The target is a DUF1330 domain-containing protein from Candidatus Pelagibacteraceae.

Target sequence: MKGYWIATYSEIKDPERMKKYADKAKEAVLKHSGKILARSANNIALEGREMVRIALAEFPDVETAKKCYDSEEYVEARTYLKDNVIREHMIFEGME

Starting nanobody, numbered sequentially: EVQLVESGGGLVQAGGSLRLSCVASGIDTSDHLMAWYRQPPGNERDWVATIGSFQTNYADSVKGRFTVSRDNAKNTLYLQMNSLEPEDTATYYCWDEEYSIWGQGTLVTVSS

All structures and binding changes here are computed predictions, not laboratory measurements.

## Step 1: positions 57 and 95

With N57E and W95I, is the binder predicted to become less sticky? Yes, far less. In the baseline, its Asn57 in CDR2 rests against the target's Glu11 and Lys13, and Trp95 in CDR3 covers Pro15, Glu16 and Lys19. The variant cannot be placed reliably. Shrinking that broad ring may hurt, but either mutation could be responsible.

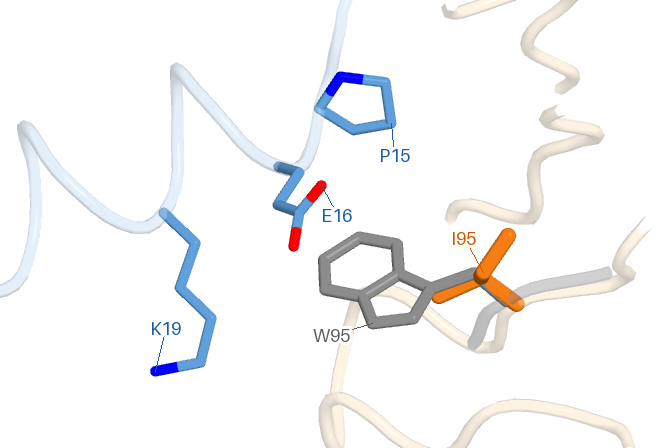
W95I overlaid on the earlier pose, with the old side chain gray, the new one orange, and target Pro15, Glu16 and Lys19 blue. Here and below, any dashes link polar atoms that lie close in one sampled model; the description keeps to bonds found in a majority of the models.

## Step 2: position 54

In what direction, if any, does F54S move predicted binding? Upward, making this the baseline. Phe54 in CDR2 leans on the target's Glu50, whereas serine only grazes it, and the binder's Leu33 now reaches target Ile12 and Val52. Removing the ring may let the binder settle closer.

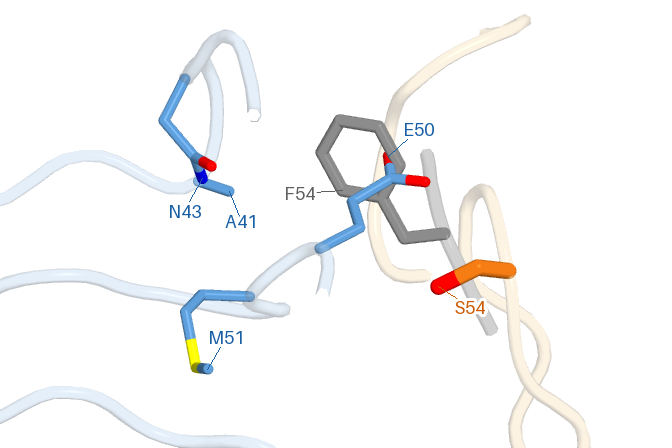
F54S near target Ala41, Asn43, Glu50 and Met51.

## Step 3: position 33

Would L33Y make modelled binding worse or better? Worse, so leucine stays. Leu33 in CDR1 fits against the target's nonpolar Ile12, Pro15 and Val52. Tyrosine merely brushes them, and the binder's framework Trp47 loses its hydrogen bond to the target's Lys13 backbone. The ring probably fits this patch poorly.

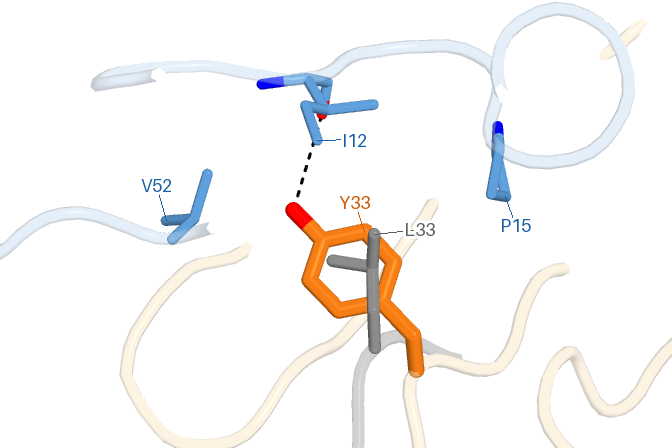
L33Y beside target Ile12, Pro15 and Val52.

## Step 4: position 57

Is predicted binding increased, decreased or unchanged by N57R? Greatly decreased, so we keep asparagine. It touches the target's Glu11 and Lys13 and hydrogen-bonds to the Ile12 backbone, while arginine yields no dependable placement. A short, neutral amide plausibly suits this spot better than a long cation.

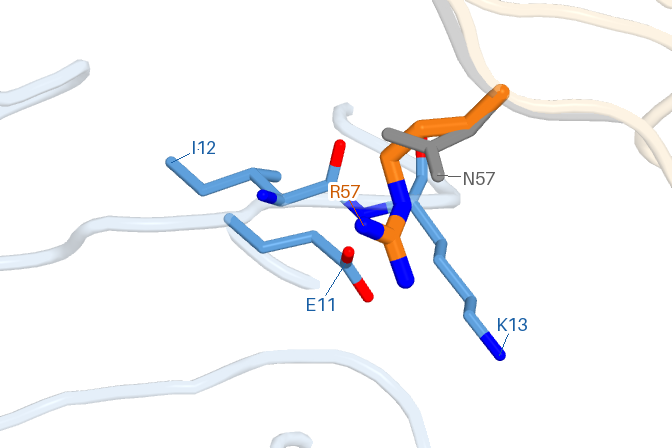
N57R overlaid on the earlier pose, by target Glu11, Ile12 and Lys13.

## Step 5: position 54

Is S54T enhancing, neutral or detrimental for computed affinity? About neutral, and serine remains. Threonine's extra methyl group turns a glancing contact with the target's Glu50 into a fuller one, apparently to little benefit.

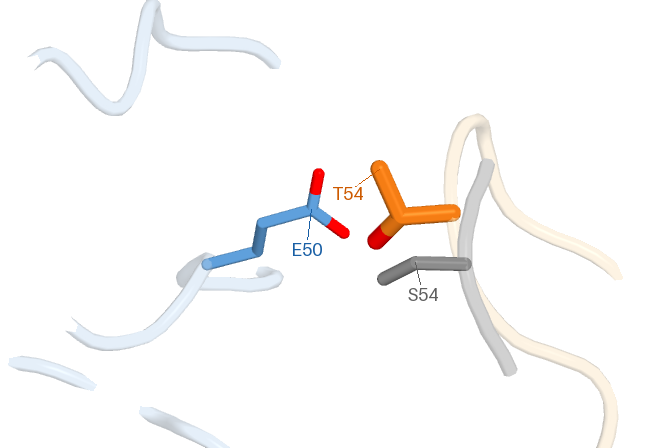
S54T beside target Glu50.

## Step 6: positions 35 and 100

Do A35E and S100W leave the binder less sticky in the prediction? Yes, much less, and both are dropped. Ala35 in CDR1 sits against the target's Pro15, and Ser100 in CDR3 against Lys19. The variant's position is uncertain. A charge pressed onto proline or an oversized ring could explain the loss.

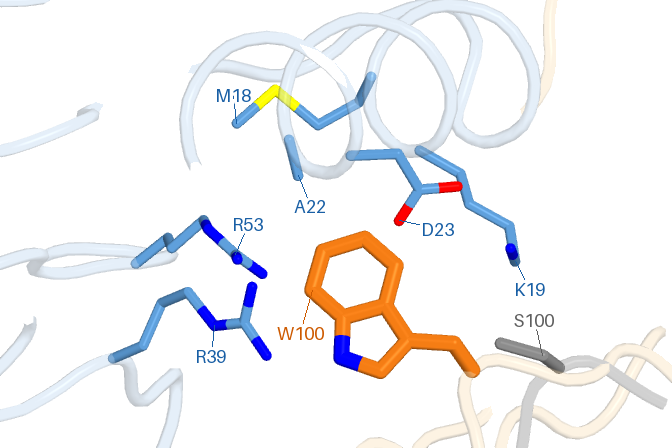
S100W with target Met18, Lys19, Ala22, Asp23, Arg39 and Arg53.

## Step 7: position 50

Which way, if any, does T50D shift modelled binding? Sharply downward, so the baseline holds. Thr50 in CDR2 hydrogen-bonds to the target's Lys13 backbone and touches Pro15. Aspartate gives no trustworthy arrangement, perhaps because it trades a hydroxyl donor and a methyl group for a partly buried charge.

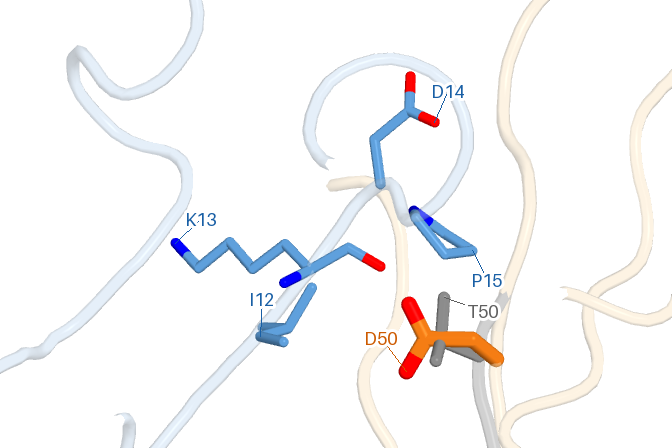
T50D overlaid on the earlier pose, by target Ile12, Lys13, Asp14 and Pro15.

## Step 8: positions 50 and 57

Suppose we combine T50S and N57R: is predicted binding worse or better? Far worse, and neither is kept. Both original residues hydrogen-bond to the target's backbone, at Lys13 and Ile12 respectively, and the variant has no reliable placement. N57R alone does similar damage, so we learn little about serine.

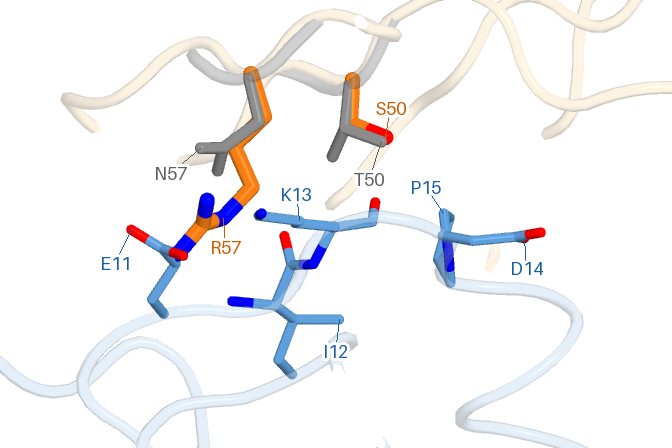
T50S and N57R overlaid on the earlier pose, along target Glu11 through Pro15.

## Step 9: position 33

Does L33I increase computed binding, decrease it or leave it unchanged? It increases it and joins the baseline. Of leucine's target partners, Ile12, Pro15 and Val52, isoleucine keeps only Pro15, which the binder's Trp47 now also touches. Trp47 and Thr50 lose their hydrogen bonds to target Lys13, and Asn57 leaves target Glu11. These contacts do not explain the gain.

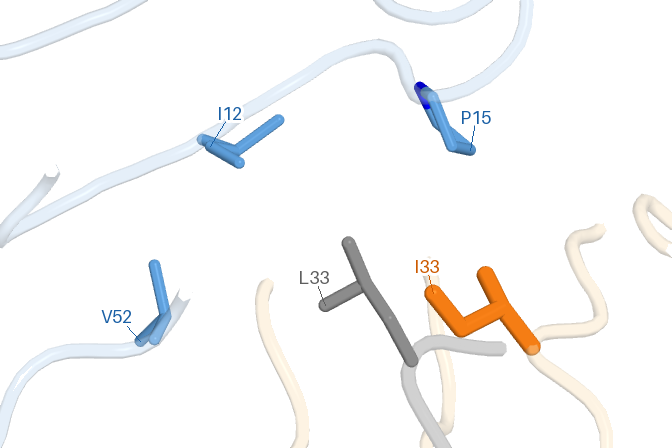
L33I beside target Ile12, Pro15 and Val52.

## Step 10: positions 52 and 53

For predicted affinity, are G52A and S53G together enhancing, neutral or detrimental? Enhancing, and both enter the baseline. In CDR2, Gly52 has no steady partner, but alanine's methyl meets the target's Val52. Position 53 goes from skimming target Asn42 to skimming Glu50.

The binder's Ile33 adds target Ala41, while Trp47 leaves Pro15 and, with Thr50, regains its bond to the Lys13 backbone. Nonpolar contact or glycine's flexibility could help, but we cannot divide the credit.

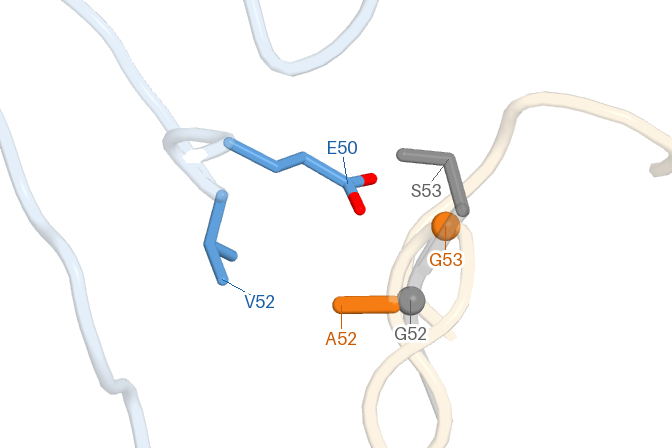
G52A and S53G near target Glu50 and Val52, with the old binder overlaid on the new pose.

## Step 11: position 55

Is the Q55K variant expected to be less sticky? No, about equally sticky, so glutamine stays. Gln55 in CDR2 hydrogen-bonds to the target's Ser10 backbone and lies against Val52. Lysine does both and adds a bond to the Glu50 backbone, while the binder's Asn57 picks up target Lys13. Extra contacts need not improve a prediction.

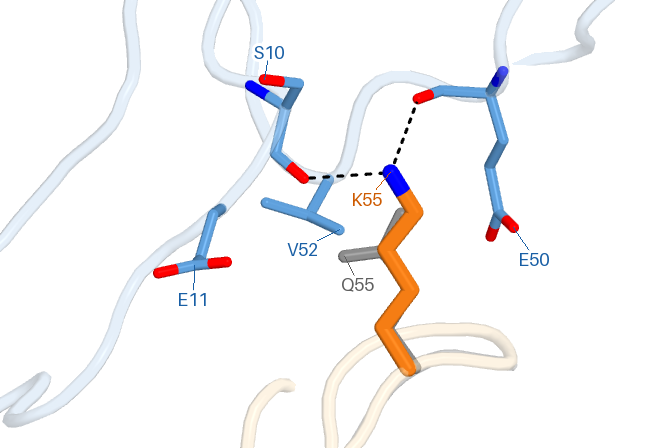
Q55K with target Ser10, Glu11, Glu50 and Val52.

## Step 12: positions 50 and 57

Where, if anywhere, do T50R and N57E take predicted binding? Steeply downward, and both are set aside. Thr50 and Asn57 bond to the target's backbone at Lys13 and Ile12, and replacing them leaves the complex uncertain. Charged groups may suit this stretch poorly, though the pair hides each mutation's share.

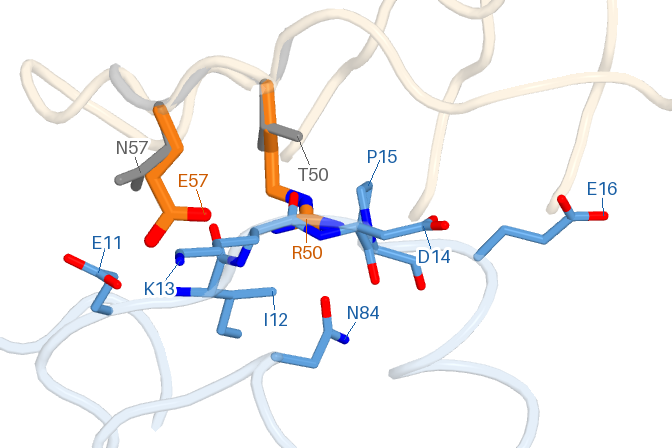
T50R and N57E overlaid on the earlier pose, near target Glu11 through Glu16 and Asn84.

## Step 13: positions 55 and 100

Would Q55K with S100A make computed binding worse or better? Neither, so the baseline stands. Lys55 again keeps glutamine's contacts and reaches the target's Glu50. Ala100 touches target Lys19 just as serine does, suggesting that the hydroxyl is dispensable.

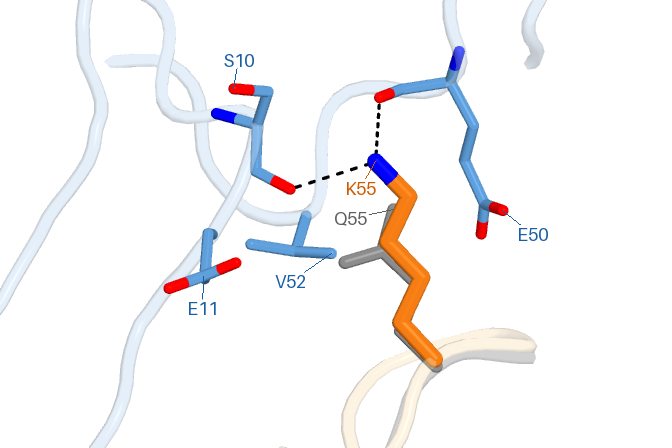
Q55K with target Ser10, Glu11, Glu50 and Val52.

## Step 14: position 50

Under T50F, is modelled binding increased, decreased or unchanged? Decreased, and threonine stays. Phenylalanine spreads across the target's Ile12, Pro15 and Val52 but cannot make threonine's hydrogen bond to Lys13. The binder's Tyr37 and Trp47 replace Ile33 and Ala35 on Pro15, Trp47 loses its own Lys13 bond, and binder Asp46 nears the like-charged target Asp14. The ring seems to push the interface out of register.

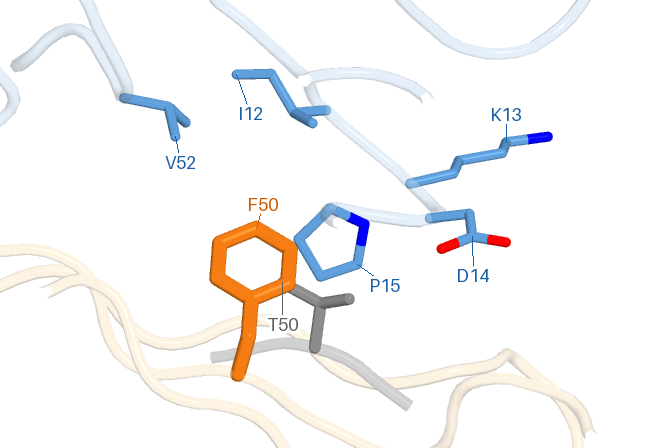
T50F with target Ile12 through Pro15 and Val52.

## Step 15: positions 33 and 53

Are I33A and G53A enhancing, neutral or detrimental to expected affinity? Strongly detrimental, so neither is retained. Ile33 touches the target's Pro15 and Ala41, and Gly53 grazes Glu50, but neither alanine holds a steady contact. Lost nonpolar bulk, a stiffer loop or both could be the cause.

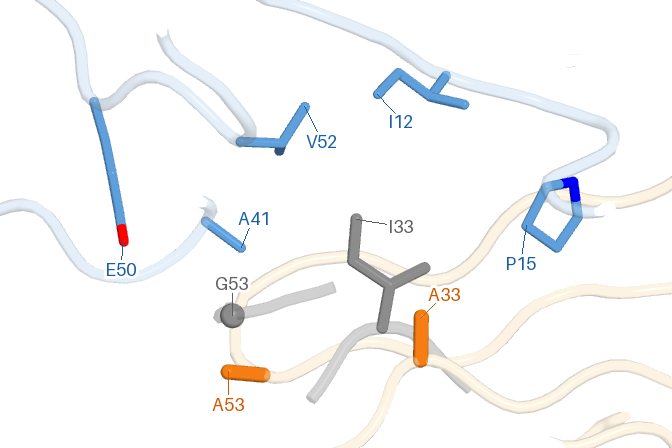
I33A and G53A with target Ile12, Pro15, Ala41, Glu50 and Val52.

## Step 16: position 54

Does S54R lower the binder's predicted stickiness? No, it is about the same, and serine stays. In this baseline Ser54 hydrogen-bonds to the target's Glu50. Arginine could in principle form a salt bridge, yet it only brushes that acid. Its tolerance suggests that bulk alone does not explain phenylalanine's poorer showing.

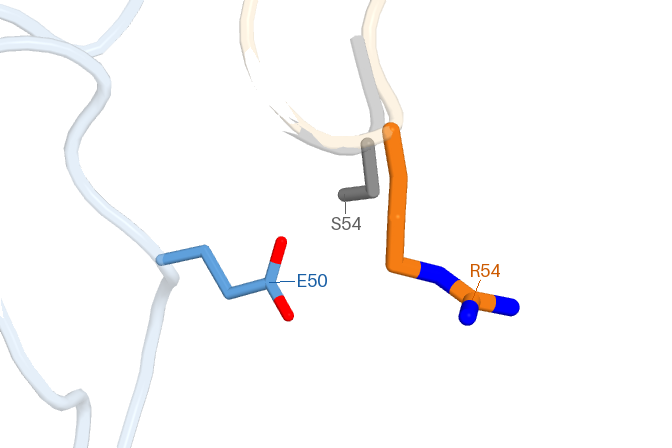
S54R beside target Glu50.

## Step 17: positions 55 and 57

In which direction, if any, do Q55R and N57Y move computed binding? Downward, so both are discarded. Arg55 keeps glutamine's contacts and adds the target's Glu50. Tyr57 still touches target Glu11 but lacks asparagine's bond to the Ile12 backbone, and the binder's Ser54 loses its bond to Glu50. Since lysine is tolerated at 55, tyrosine is the likelier cause, though untested alone.

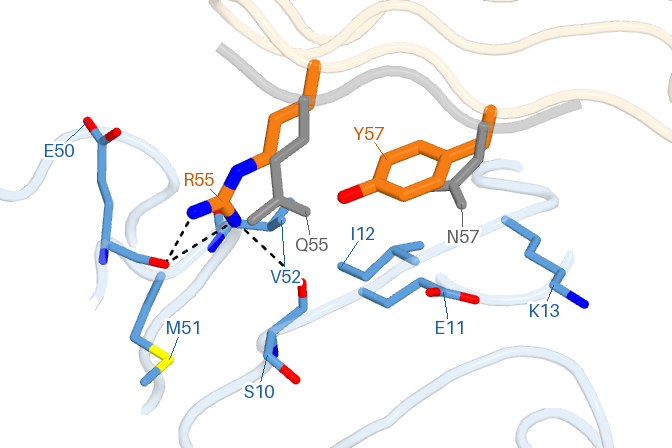
Q55R and N57Y with target Ser10 through Lys13 and Glu50 through Val52.

## Step 18: positions 35 and 95

Would A35I and W95K make predicted binding worse or better? Much worse, and the baseline is unchanged. Ala35 and Trp95 both meet the target's Pro15, with the ring also covering Glu16 and Lys19. The variant cannot be positioned with confidence. Crowding at 35 or losing the flat aromatic surface at 95 may be responsible.

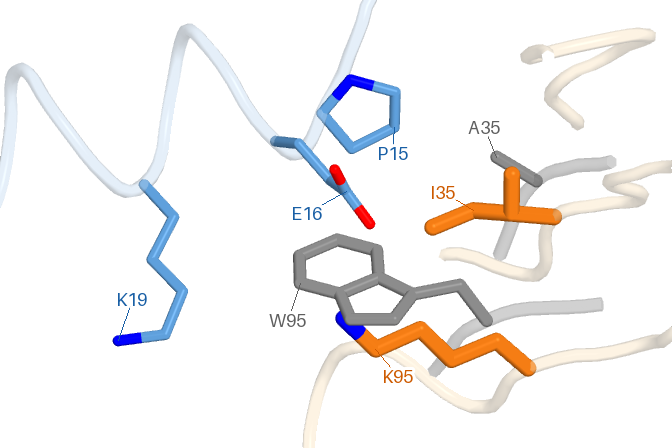
A35I and W95K by target Pro15, Glu16 and Lys19.

## What this target wants

The best design, from step 10, carries L33I, G52A, S53G and F54S. It is predicted to bind far better than the start, with moderate confidence in its interface.

Final sequence: EVQLVESGGGLVQAGGSLRLSCVASGIDTSDHIMAWYRQPPGNERDWVATIAGSQTNYADSVKGRFTVSRDNAKNTLYLQMNSLEPEDTATYYCWDEEYSIWGQGTLVTVSS

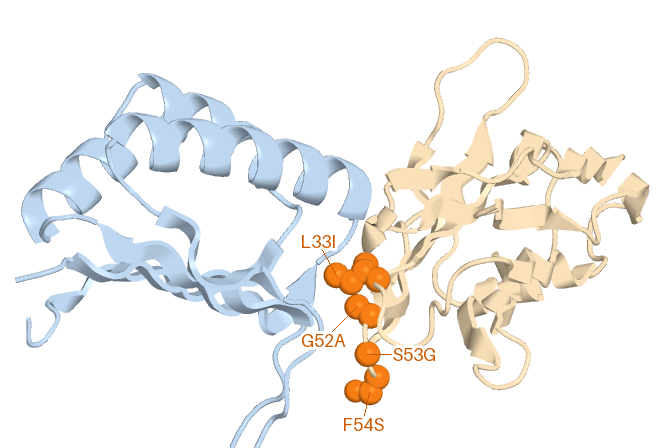
The final complex, with the target pale blue, the binder pale orange and the changed side chains as orange spheres.

The predictions favor surrounding the target's Pro15 with a branched nonpolar Ile33, a small Ala35 and a broad Trp95, although 35 and 95 change only in paired mutations. They also favor compact, neutral hydrogen bonders at binder positions 50 and 57, facing the target's Lys13 and Ile12 backbone. Between these, Ala52 and Gly53 are favored as a pair.

The binder's Tyr37 and Trp47 hydrogen-bond along target Lys13 to Glu16, Trp102 touches Glu16, Asp31 bonds to Asn42, and Glu97 forms a salt bridge with Arg53, though none is tested by mutation.

There is more freedom at binder position 54, where serine, threonine and arginine fare alike, at 55, which accepts lysine, and apparently at 100, which accepts alanine. The predictions argue against the aromatic rings tried at 33, 50 and 54, and against charged replacements at 50 and 57.